User: The target is a bacterial mannose-6-phosphate isomerase.

Target sequence: MVKVNESEREYRFGDSGPKYLRRGPHLSSGVVVFKPGQDFQGHHHKIMEESFLIIEGELDFYIDDVLVKCVQGDLITAEPGETHYIINNSTSNAKAVFMLAPFQDQDKYVQE

Starting antibody Fv: VH: QITLKESGPTLVKPTQTLTLTCTVSGFSLTNFAVHWIRQPPGKALEWLGVIFPSDYKKYNAAFMSRLTITKDNSKNQVVLTMNNMDPVDTATYYCARNTIGRKALAYWGQGTLVTVSS VL: DIQMTQSPSSLSASVGDRVTITCKASQDVNKYLAWYQQKPGKAPKLLIYDASNRATGVPDRFSGSGYGTDFTFTISSLQPEDIATYFCQQYYAILGTFGQGTKLEIK

Modelled complex:
Amino acid sequence: MVKVNESEREYRFGDSGPKYLRRGPHLSSGVVVFKPGQDFQGHHHKIMEESFLIIEGELDFYIDDVLVKCVQGDLITAEPGETHYIINNSTSNAKAVFMLAPFQDQDKYVQE
Amino acid sequence: QITLKESGPTLVKPTQTLTLTCTVSGFSLTNFAVHWIRQPPGKALEWLGVIFPSDYKKYNAAFMSRLTITKDNSKNQVVLTMNNMDPVDTATYYCARNTIGRKALAYWGQGTLVTVSS
Amino acid sequence: DIQMTQSPSSLSASVGDRVTITCKASQDVNKYLAWYQQKPGKAPKLLIYDASNRATGVPDRFSGSGYGTDFTFTISSLQPEDIATYFCQQYYAILGTFGQGTKLEIK
């Protein structure tokens, strides 16, 4: 049994970005915060799927460059090979739980 | 007040490289994407590309072999570079920004006419 | 690429007339369609976003409707200052393609 409270971990950018709560051996998971207007570099995975559950606010997902607007309670999954780019086009913070499976140490590829 | 303004040469010779600068005010390039659009005289608007806050970029496939968009957040500048200009590239070039919460382009620069001729 | 086809290419109407312009997408774009007004020598001005919502400060005579592939823009009572070219644009894809435009003239 493994237990972690998110307050025990730090966001990558202090008050925003990803915060990993579990890394392997079978999956990775954490939370991510997007400030208003914030985005991260679009990317894909070759082996892992990546799912996002929106728990606060709203986010714009571009899956293979096509818009899917997500609100609180939505779950969206990028399948292996699908590029996903995420931006908070709203005026409030947004927060999501992210999940990656099956766990791979190096499986992130930036779209060109 | 949100403004965008295009600047650069108004005359370019065939085969030369065009460099245009979009200078923005009233918002941060770390919070908003900037799009480039052009319009040949008397013709339709043509979407060229976008640069997002994280420096993520997408280009129109018809131009991507000769088009580069970059930015400098501290200078409030977005730069369009287009290689190997041809007379068919004669157009008014615009930079534009979306509205908060949506992708529709609410804020446009005044545009700059670039003529490509010998 | 998603192609946007406008009809008609040009249109002549009298002050007070109802004017209708259509835009057809080559594939489903949901509601993510905008209408712009462009006067000679000026940048486009956003009138309608998300198919049917007027942008701030846009008069009530301008309206839009549609979903998916078929969209309509209407001026309920044409005014002299409405002389312009009108464009649709989809922003369902990151590559936000424009229609070819409709030139509107007053008789």

Advisor: All structures and binding effects discussed here are inferred by computation, not measured.

User: With each chain numbered sequentially, what do heavy S54W and light I94M do in the first round?

Advisor: Predicted affinity falls sharply. In the parent, heavy Ser54 in CDR-H2 hydrogen-bonds to target Asp39 and sits against Phe40. Light Ile94 in CDR-L3 rests on target Tyr62 and Asp65, pairing backbones with the latter. The variant cannot be placed reliably. Tryptophan may crowd the serine's site, but either substitution could be responsible.

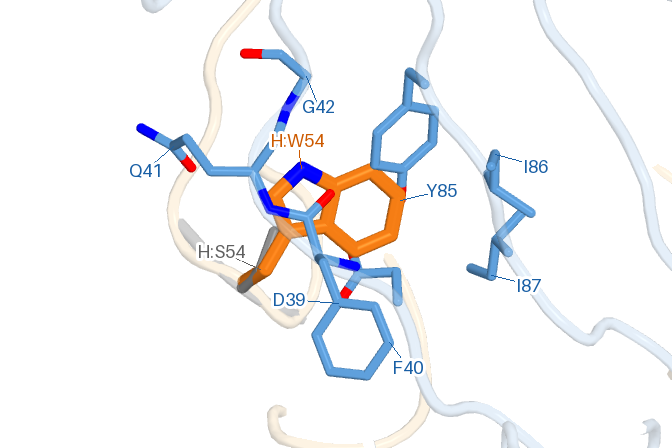
Heavy S54W overlaid on the parent's pose near target Asp39 and Phe40, with the old side chain gray, the new one orange and target residues blue. Throughout, dashed lines are the polar contacts of just the one model drawn; a bond that most other predictions lack is treated as absent in the text.

User: What about heavy S54N with heavy I100Y?

Advisor: The pair is strongly disfavored by the calculation. Heavy Ile100 in CDR-H3 lies against target Thr91 in the parent. Both replacements add bulk and might fit poorly, though no dependable complex emerges to show it.

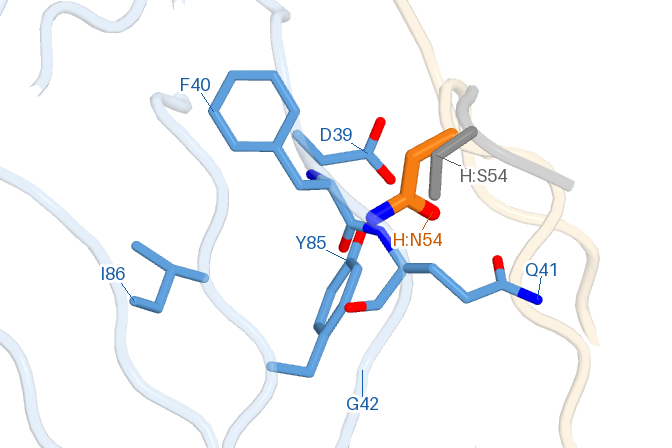
Heavy S54N overlaid on the parent's pose near target Asp39, Phe40 and Gln41.

User: And heavy Y56L with light I94T?

Advisor: Computed binding goes far down. The parent's heavy Tyr56 covers target Gln41, Gly42 and Tyr85 and hydrogen-bonds to Gln111. Leucine lacks its ring and hydroxyl, while threonine offers less nonpolar surface than light Ile94. Either loss could matter, but the variant's placement is uncertain.

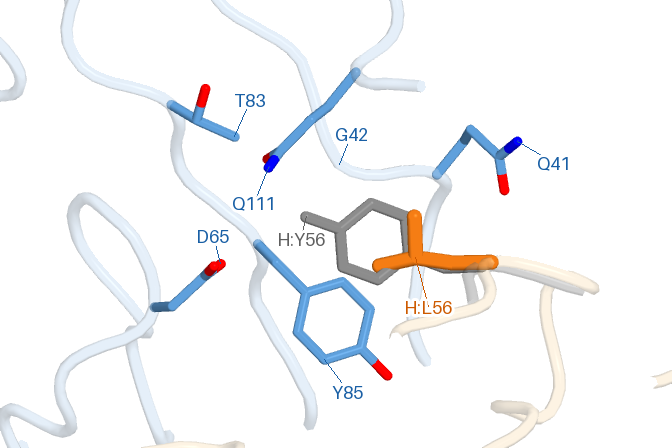
Heavy Y56L overlaid on the parent's pose near target Gln41, Tyr85 and Gln111.

User: How do heavy F52W and light Y32G fare?

Advisor: They are predicted to be highly deleterious. In the parent, heavy Phe52 meets target Tyr85, and light Tyr32 in CDR-L1 lies across target Leu67 and Lys69. Enlarging one ring and deleting the other may spoil that fit, although there is no trustworthy model of the new contacts.

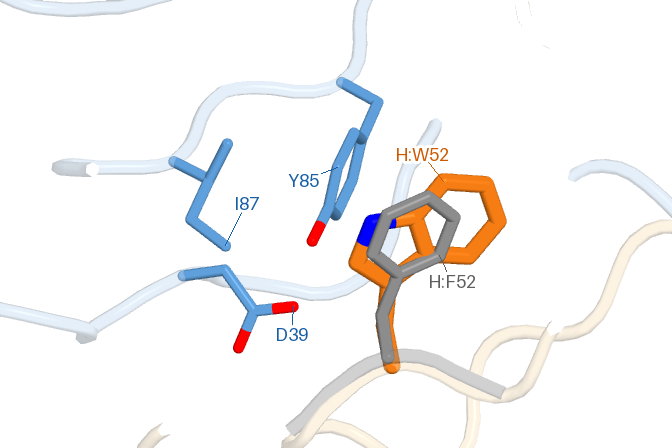
Heavy F52W overlaid on the parent's pose near target Asp39, Tyr85 and Ile87.

User: What happens with heavy R102Y and light Y91V?

Advisor: Predicted affinity rises greatly, and this variant becomes the parent. Heavy Arg102 holds a positive charge close to target Lys69, whereas the uncharged tyrosine just brushes target Asn89. Light residue 91 only grazes target Leu67 in either form. Relief of charge repulsion is a plausible reason, though the round does not separate the substitutions.

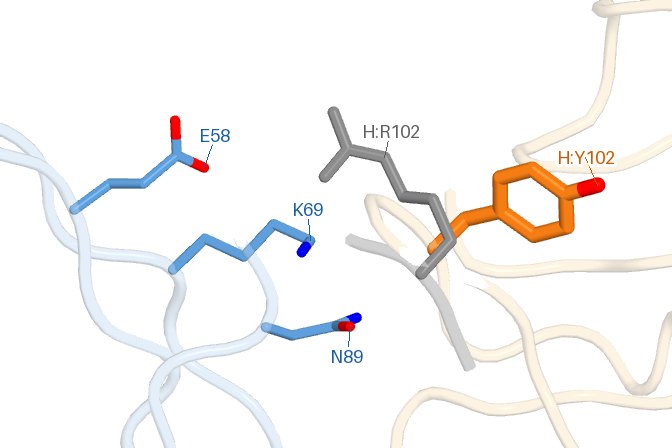
Heavy R102Y with target Glu58, Lys69 and Asn89.

User: What about heavy K58R with light A93N?

Advisor: Predicted binding is improved, and both are carried forward. Heavy Arg58 keeps the lysine's salt bridge to target Asp65, but not its packing there or its hydrogen bond to target Gln111. Light Asn93 settles against Asp65, which alanine scarcely reaches. Elsewhere, heavy Thr99 gains a backbone hydrogen bond to target Asn89, and heavy Lys103 meets target Leu67. The benefit could come from either substitution.

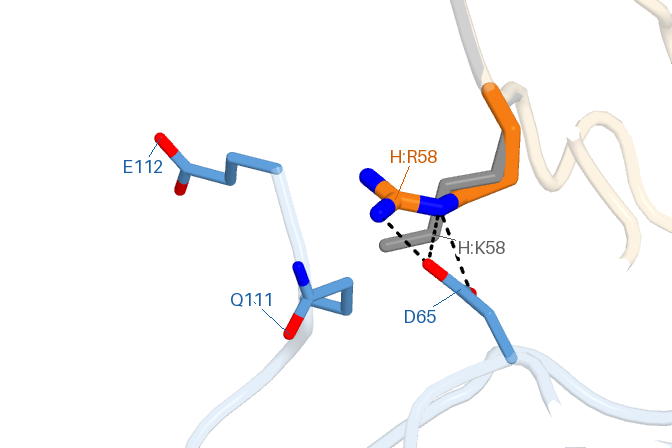
Heavy K58R with target Asp65, Gln111 and Glu112.

User: And heavy K103Y alone?

Advisor: It is favored by the calculation and joins the parent. Heavy Lys103 forms a salt bridge with target Asp60 and contacts Tyr62 and Leu67. Tyrosine instead hydrogen-bonds to Asp60 and fits against target Asp60, Leu67 and Asn89. Its ring probably fills this space better while retaining a polar link. The gain comes despite lost hydrogen bonds from heavy Asn31 to the target Pro36 backbone and from the heavy Gly101 backbone to target Lys69.

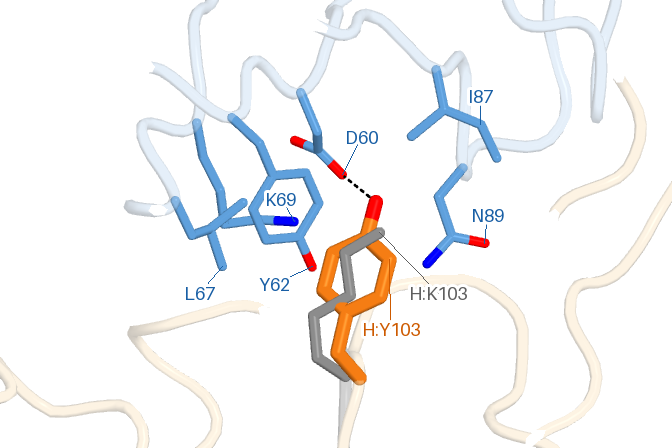
Heavy K103Y with target Asp60, Tyr62, Leu67 and Asn89.

User: What does heavy Y56W do?

Advisor: Predicted binding is essentially unchanged, so the parent keeps tyrosine. Tryptophan still covers target Gln41, Gly42 and Tyr85 but loses Gln111, suggesting that another broad aromatic face can serve here.

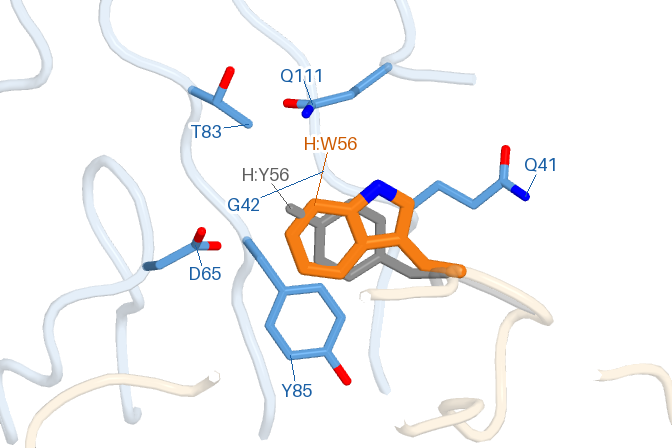
Heavy Y56W with target Gln41, Gly42, Tyr85 and Gln111.

User: How about heavy N98H with light I94T?

Advisor: Computed binding goes down. Heavy residue 98 has only glancing contact with target Asn89 either way. Light Thr94 keeps the backbone pairing with target Asp65 and the contact with Tyr62, but trades packing against Asp65 for a hydrogen bond. That may be a poor exchange, although the histidine could also contribute.

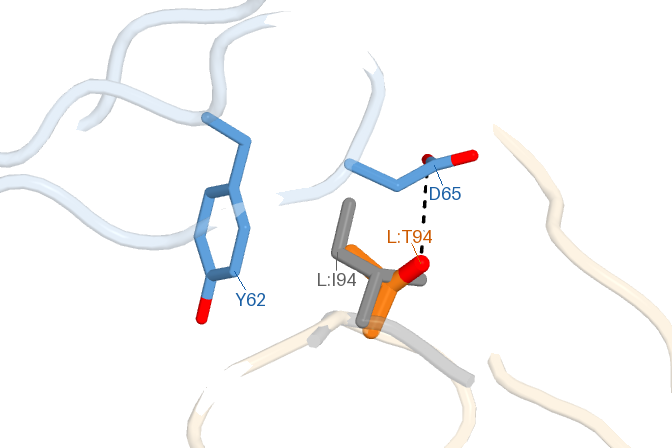
Light I94T with target Tyr62 and Asp65.

User: What comes of heavy P53Q and light N93S?

Advisor: Together they are predicted to be neutral, and neither is kept. Heavy Pro53 rests on target Asp39 and Ile87; glutamine gives up Ile87 but hydrogen-bonds to the target Gly37 backbone. Light Ser93 only skims target Asp65 and Val66, losing the asparagine's closer fit to Asp65. Gains and losses may cancel, or all may be small.

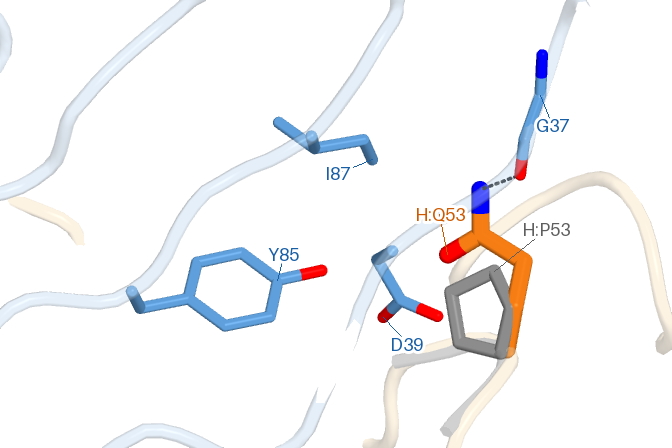
Heavy P53Q with target Gly37, Asp39 and Ile87.

User: And heavy F52R with heavy Y56D?

Advisor: Predicted affinity falls steeply. Both parent rings lie against target Tyr85, and charged replacements would probably be costly to bury there. With no reliable arrangement for the variant, that remains a chemical inference.

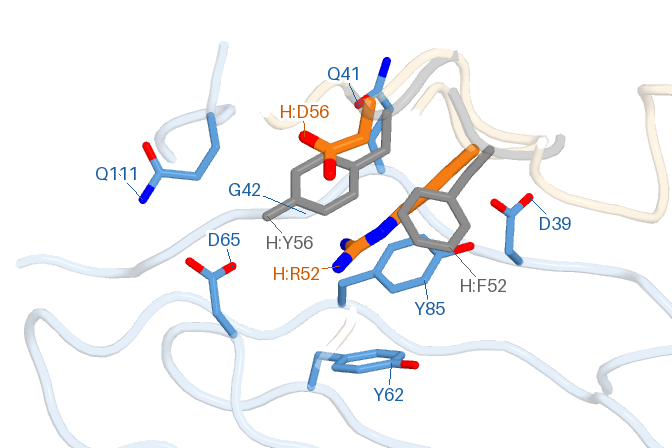
Heavy F52R and Y56D overlaid on the parent's pose near target Asp39, Gln41 and Tyr85.

User: What does light I94V do by itself?

Advisor: Computed binding holds about level, and isoleucine stays. Valine preserves the packing against target Tyr62 and Asp65 and the backbone pairing, so a smaller branched nonpolar side chain appears sufficient.

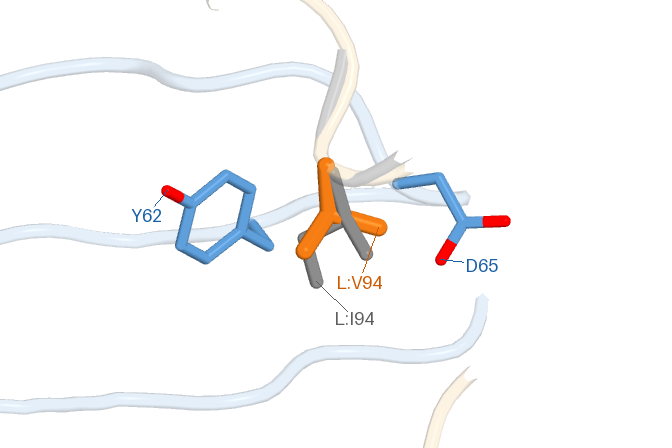
Light I94V with target Tyr62 and Asp65.

User: What about heavy Y56F with light Y32N?

Advisor: Predicted binding is reduced. Without the hydroxyl, heavy Phe56 keeps target Gly42 and Tyr85 but loses Gln41 and Gln111. Light Asn32 hardly reaches target Leu67 and no longer lies against Lys69. Lost packing at either site could explain the result, even though heavy Gly101 regains its backbone hydrogen bond to Lys69.

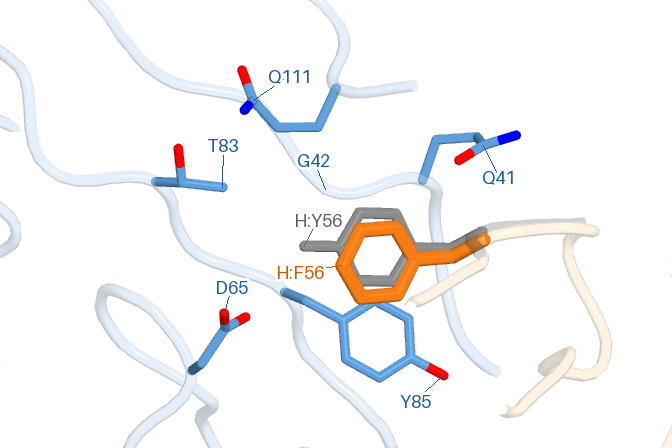
Heavy Y56F with target Gln41, Gly42, Tyr85 and Gln111.

User: How does heavy Y102N fare?

Advisor: It is predicted to be neutral, leaving the parent as it is. Both residues hydrogen-bond to target Asn89 through their backbone, and heavy Gly101 gains backbone hydrogen bonds to target Lys69 and Asn89. The ring seems dispensable, consistent with the idea that removing arginine's charge is what matters here.

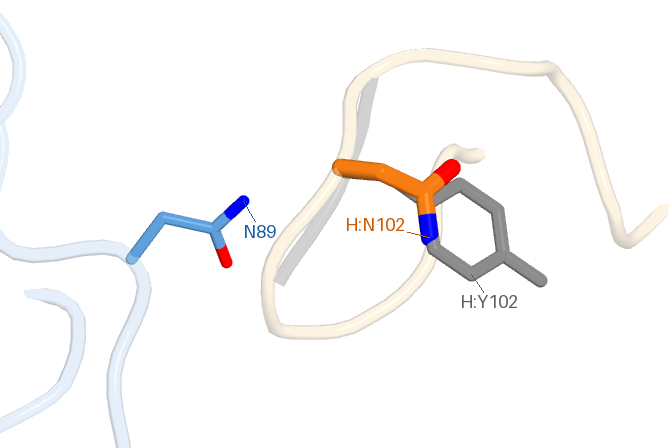
Heavy Y102N with target Asn89.

User: And heavy N31S with heavy I100T?

Advisor: Predicted affinity stays about the same, and neither is adopted. Heavy residue 31 in CDR-H1 remains at the fringe, near target Gly37. Heavy Thr100 keeps the isoleucine's contact with target Ser90 but loses Thr91, so this edge seems tolerant of smaller residues.

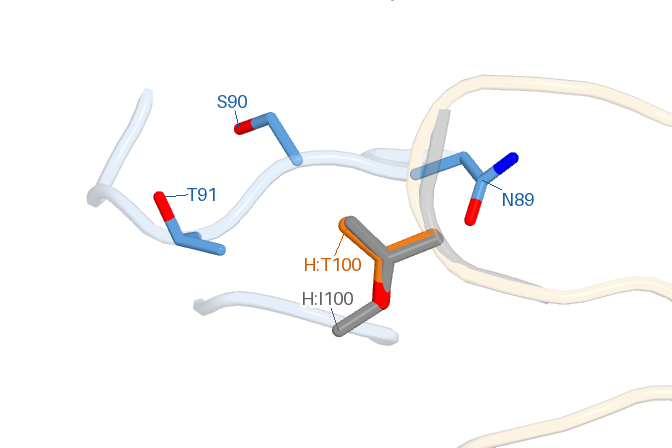
Heavy I100T with target Asn89, Ser90 and Thr91.

User: What happens with heavy Y56F and light Y32D?

Advisor: Predicted binding is greatly reduced. Heavy Phe56 again loses target Gln41 and Gln111, and light Asp32 merely grazes target Leu67. Heavy Pro53 leaves target Ile87, while heavy Gly101 and Tyr103 gain contacts with target Lys69. Only light residue 32 differs from the earlier Y56F variant, so aspartate appears less suitable than asparagine. Perhaps its charge is partly shielded from water without finding a salt bridge.

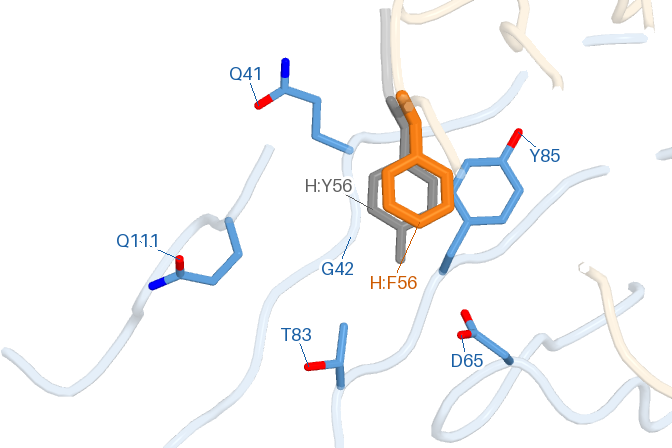
Heavy Y56F with target Gln41, Gly42, Tyr85 and Gln111.

User: How about heavy F52V with light Y92T?

Advisor: This pair is disfavored by the calculation. Heavy Val52 still meets target Tyr85, with a smaller side chain. Light Thr92 retains the backbone pairing with target Leu67 but loses the tyrosine's contact with Val66. Light Asn93 also loses its packing against target Asp65, and the hydrogen bonding between heavy Ser54 and target Gln41 rearranges. Losing either ring may loosen the fit.

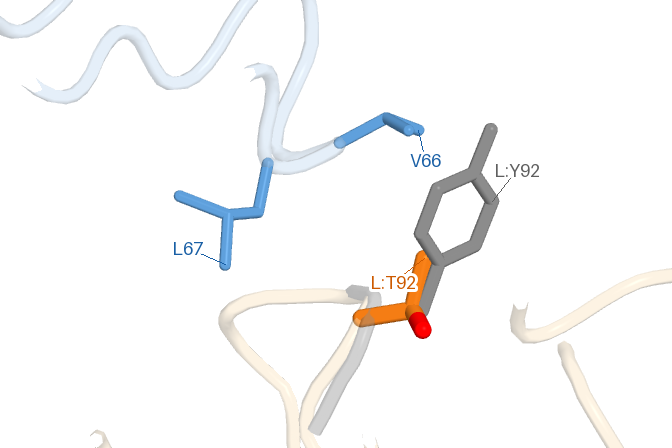
Light Y92T with target Val66 and Leu67.

User: Which design is best overall?

Advisor: It is the parent carrying heavy K58R, R102Y and K103Y with light Y91V and A93N, whose predicted binding is greatly improved over the start.

Its sequence: VH: QITLKESGPTLVKPTQTLTLTCTVSGFSLTNFAVHWIRQPPGKALEWLGVIFPSDYKRYNAAFMSRLTITKDNSKNQVVLTMNNMDPVDTATYYCARNTIGYYALAYWGQGTLVTVSS VL: DIQMTQSPSSLSASVGDRVTITCKASQDVNKYLAWYQQKPGKAPKLLIYDASNRATGVPDRFSGSGYGTDFTFTISSLQPEDIATYFCQQVYNILGTFGQGTKLEIK

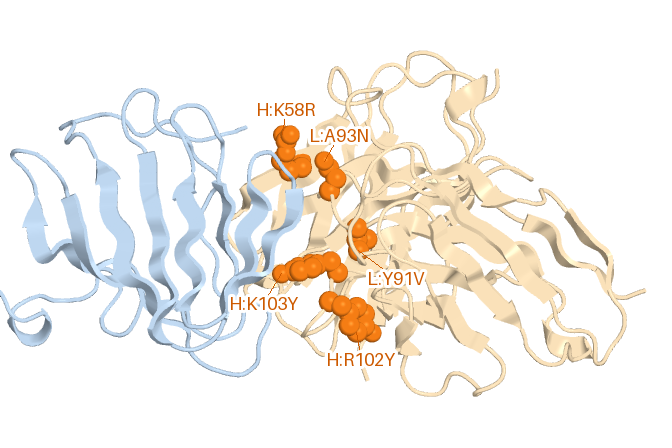
The whole final complex, with the target pale blue, the binder pale orange and side chains that differ from the start as orange spheres.

User: What does this target want from a binder?

Advisor: The predictions favor aromatic residues at heavy 52 and 56 around target Tyr85, with tyrosine or tryptophan at 56, and a small heavy Ser54 bonding to target Asp39. In CDR-H3, they favor backbone hydrogen bonds to target Asn89, an uncharged heavy 102, and heavy Tyr103 reaching target Asp60, the only gain traced to a single substitution.

Light Tyr32 and Tyr92 cover target Val66, Leu67 and Lys69, while isoleucine or valine at light 94 suits target Tyr62. Light 92 and 94 also pair backbones with the target, and heavy Arg58 and light Asn93 are favored together at target Asp65. Heavy 31, 53 and 100 appear to allow some variation.

The calculations argue against positive charge near target Lys69, bulk at heavy 54, charged residues at heavy 52 and 56, threonine at light 94, and small or acidic replacements for light Tyr32. Most of these cautions rest on paired substitutions, so they are less certain for any one position.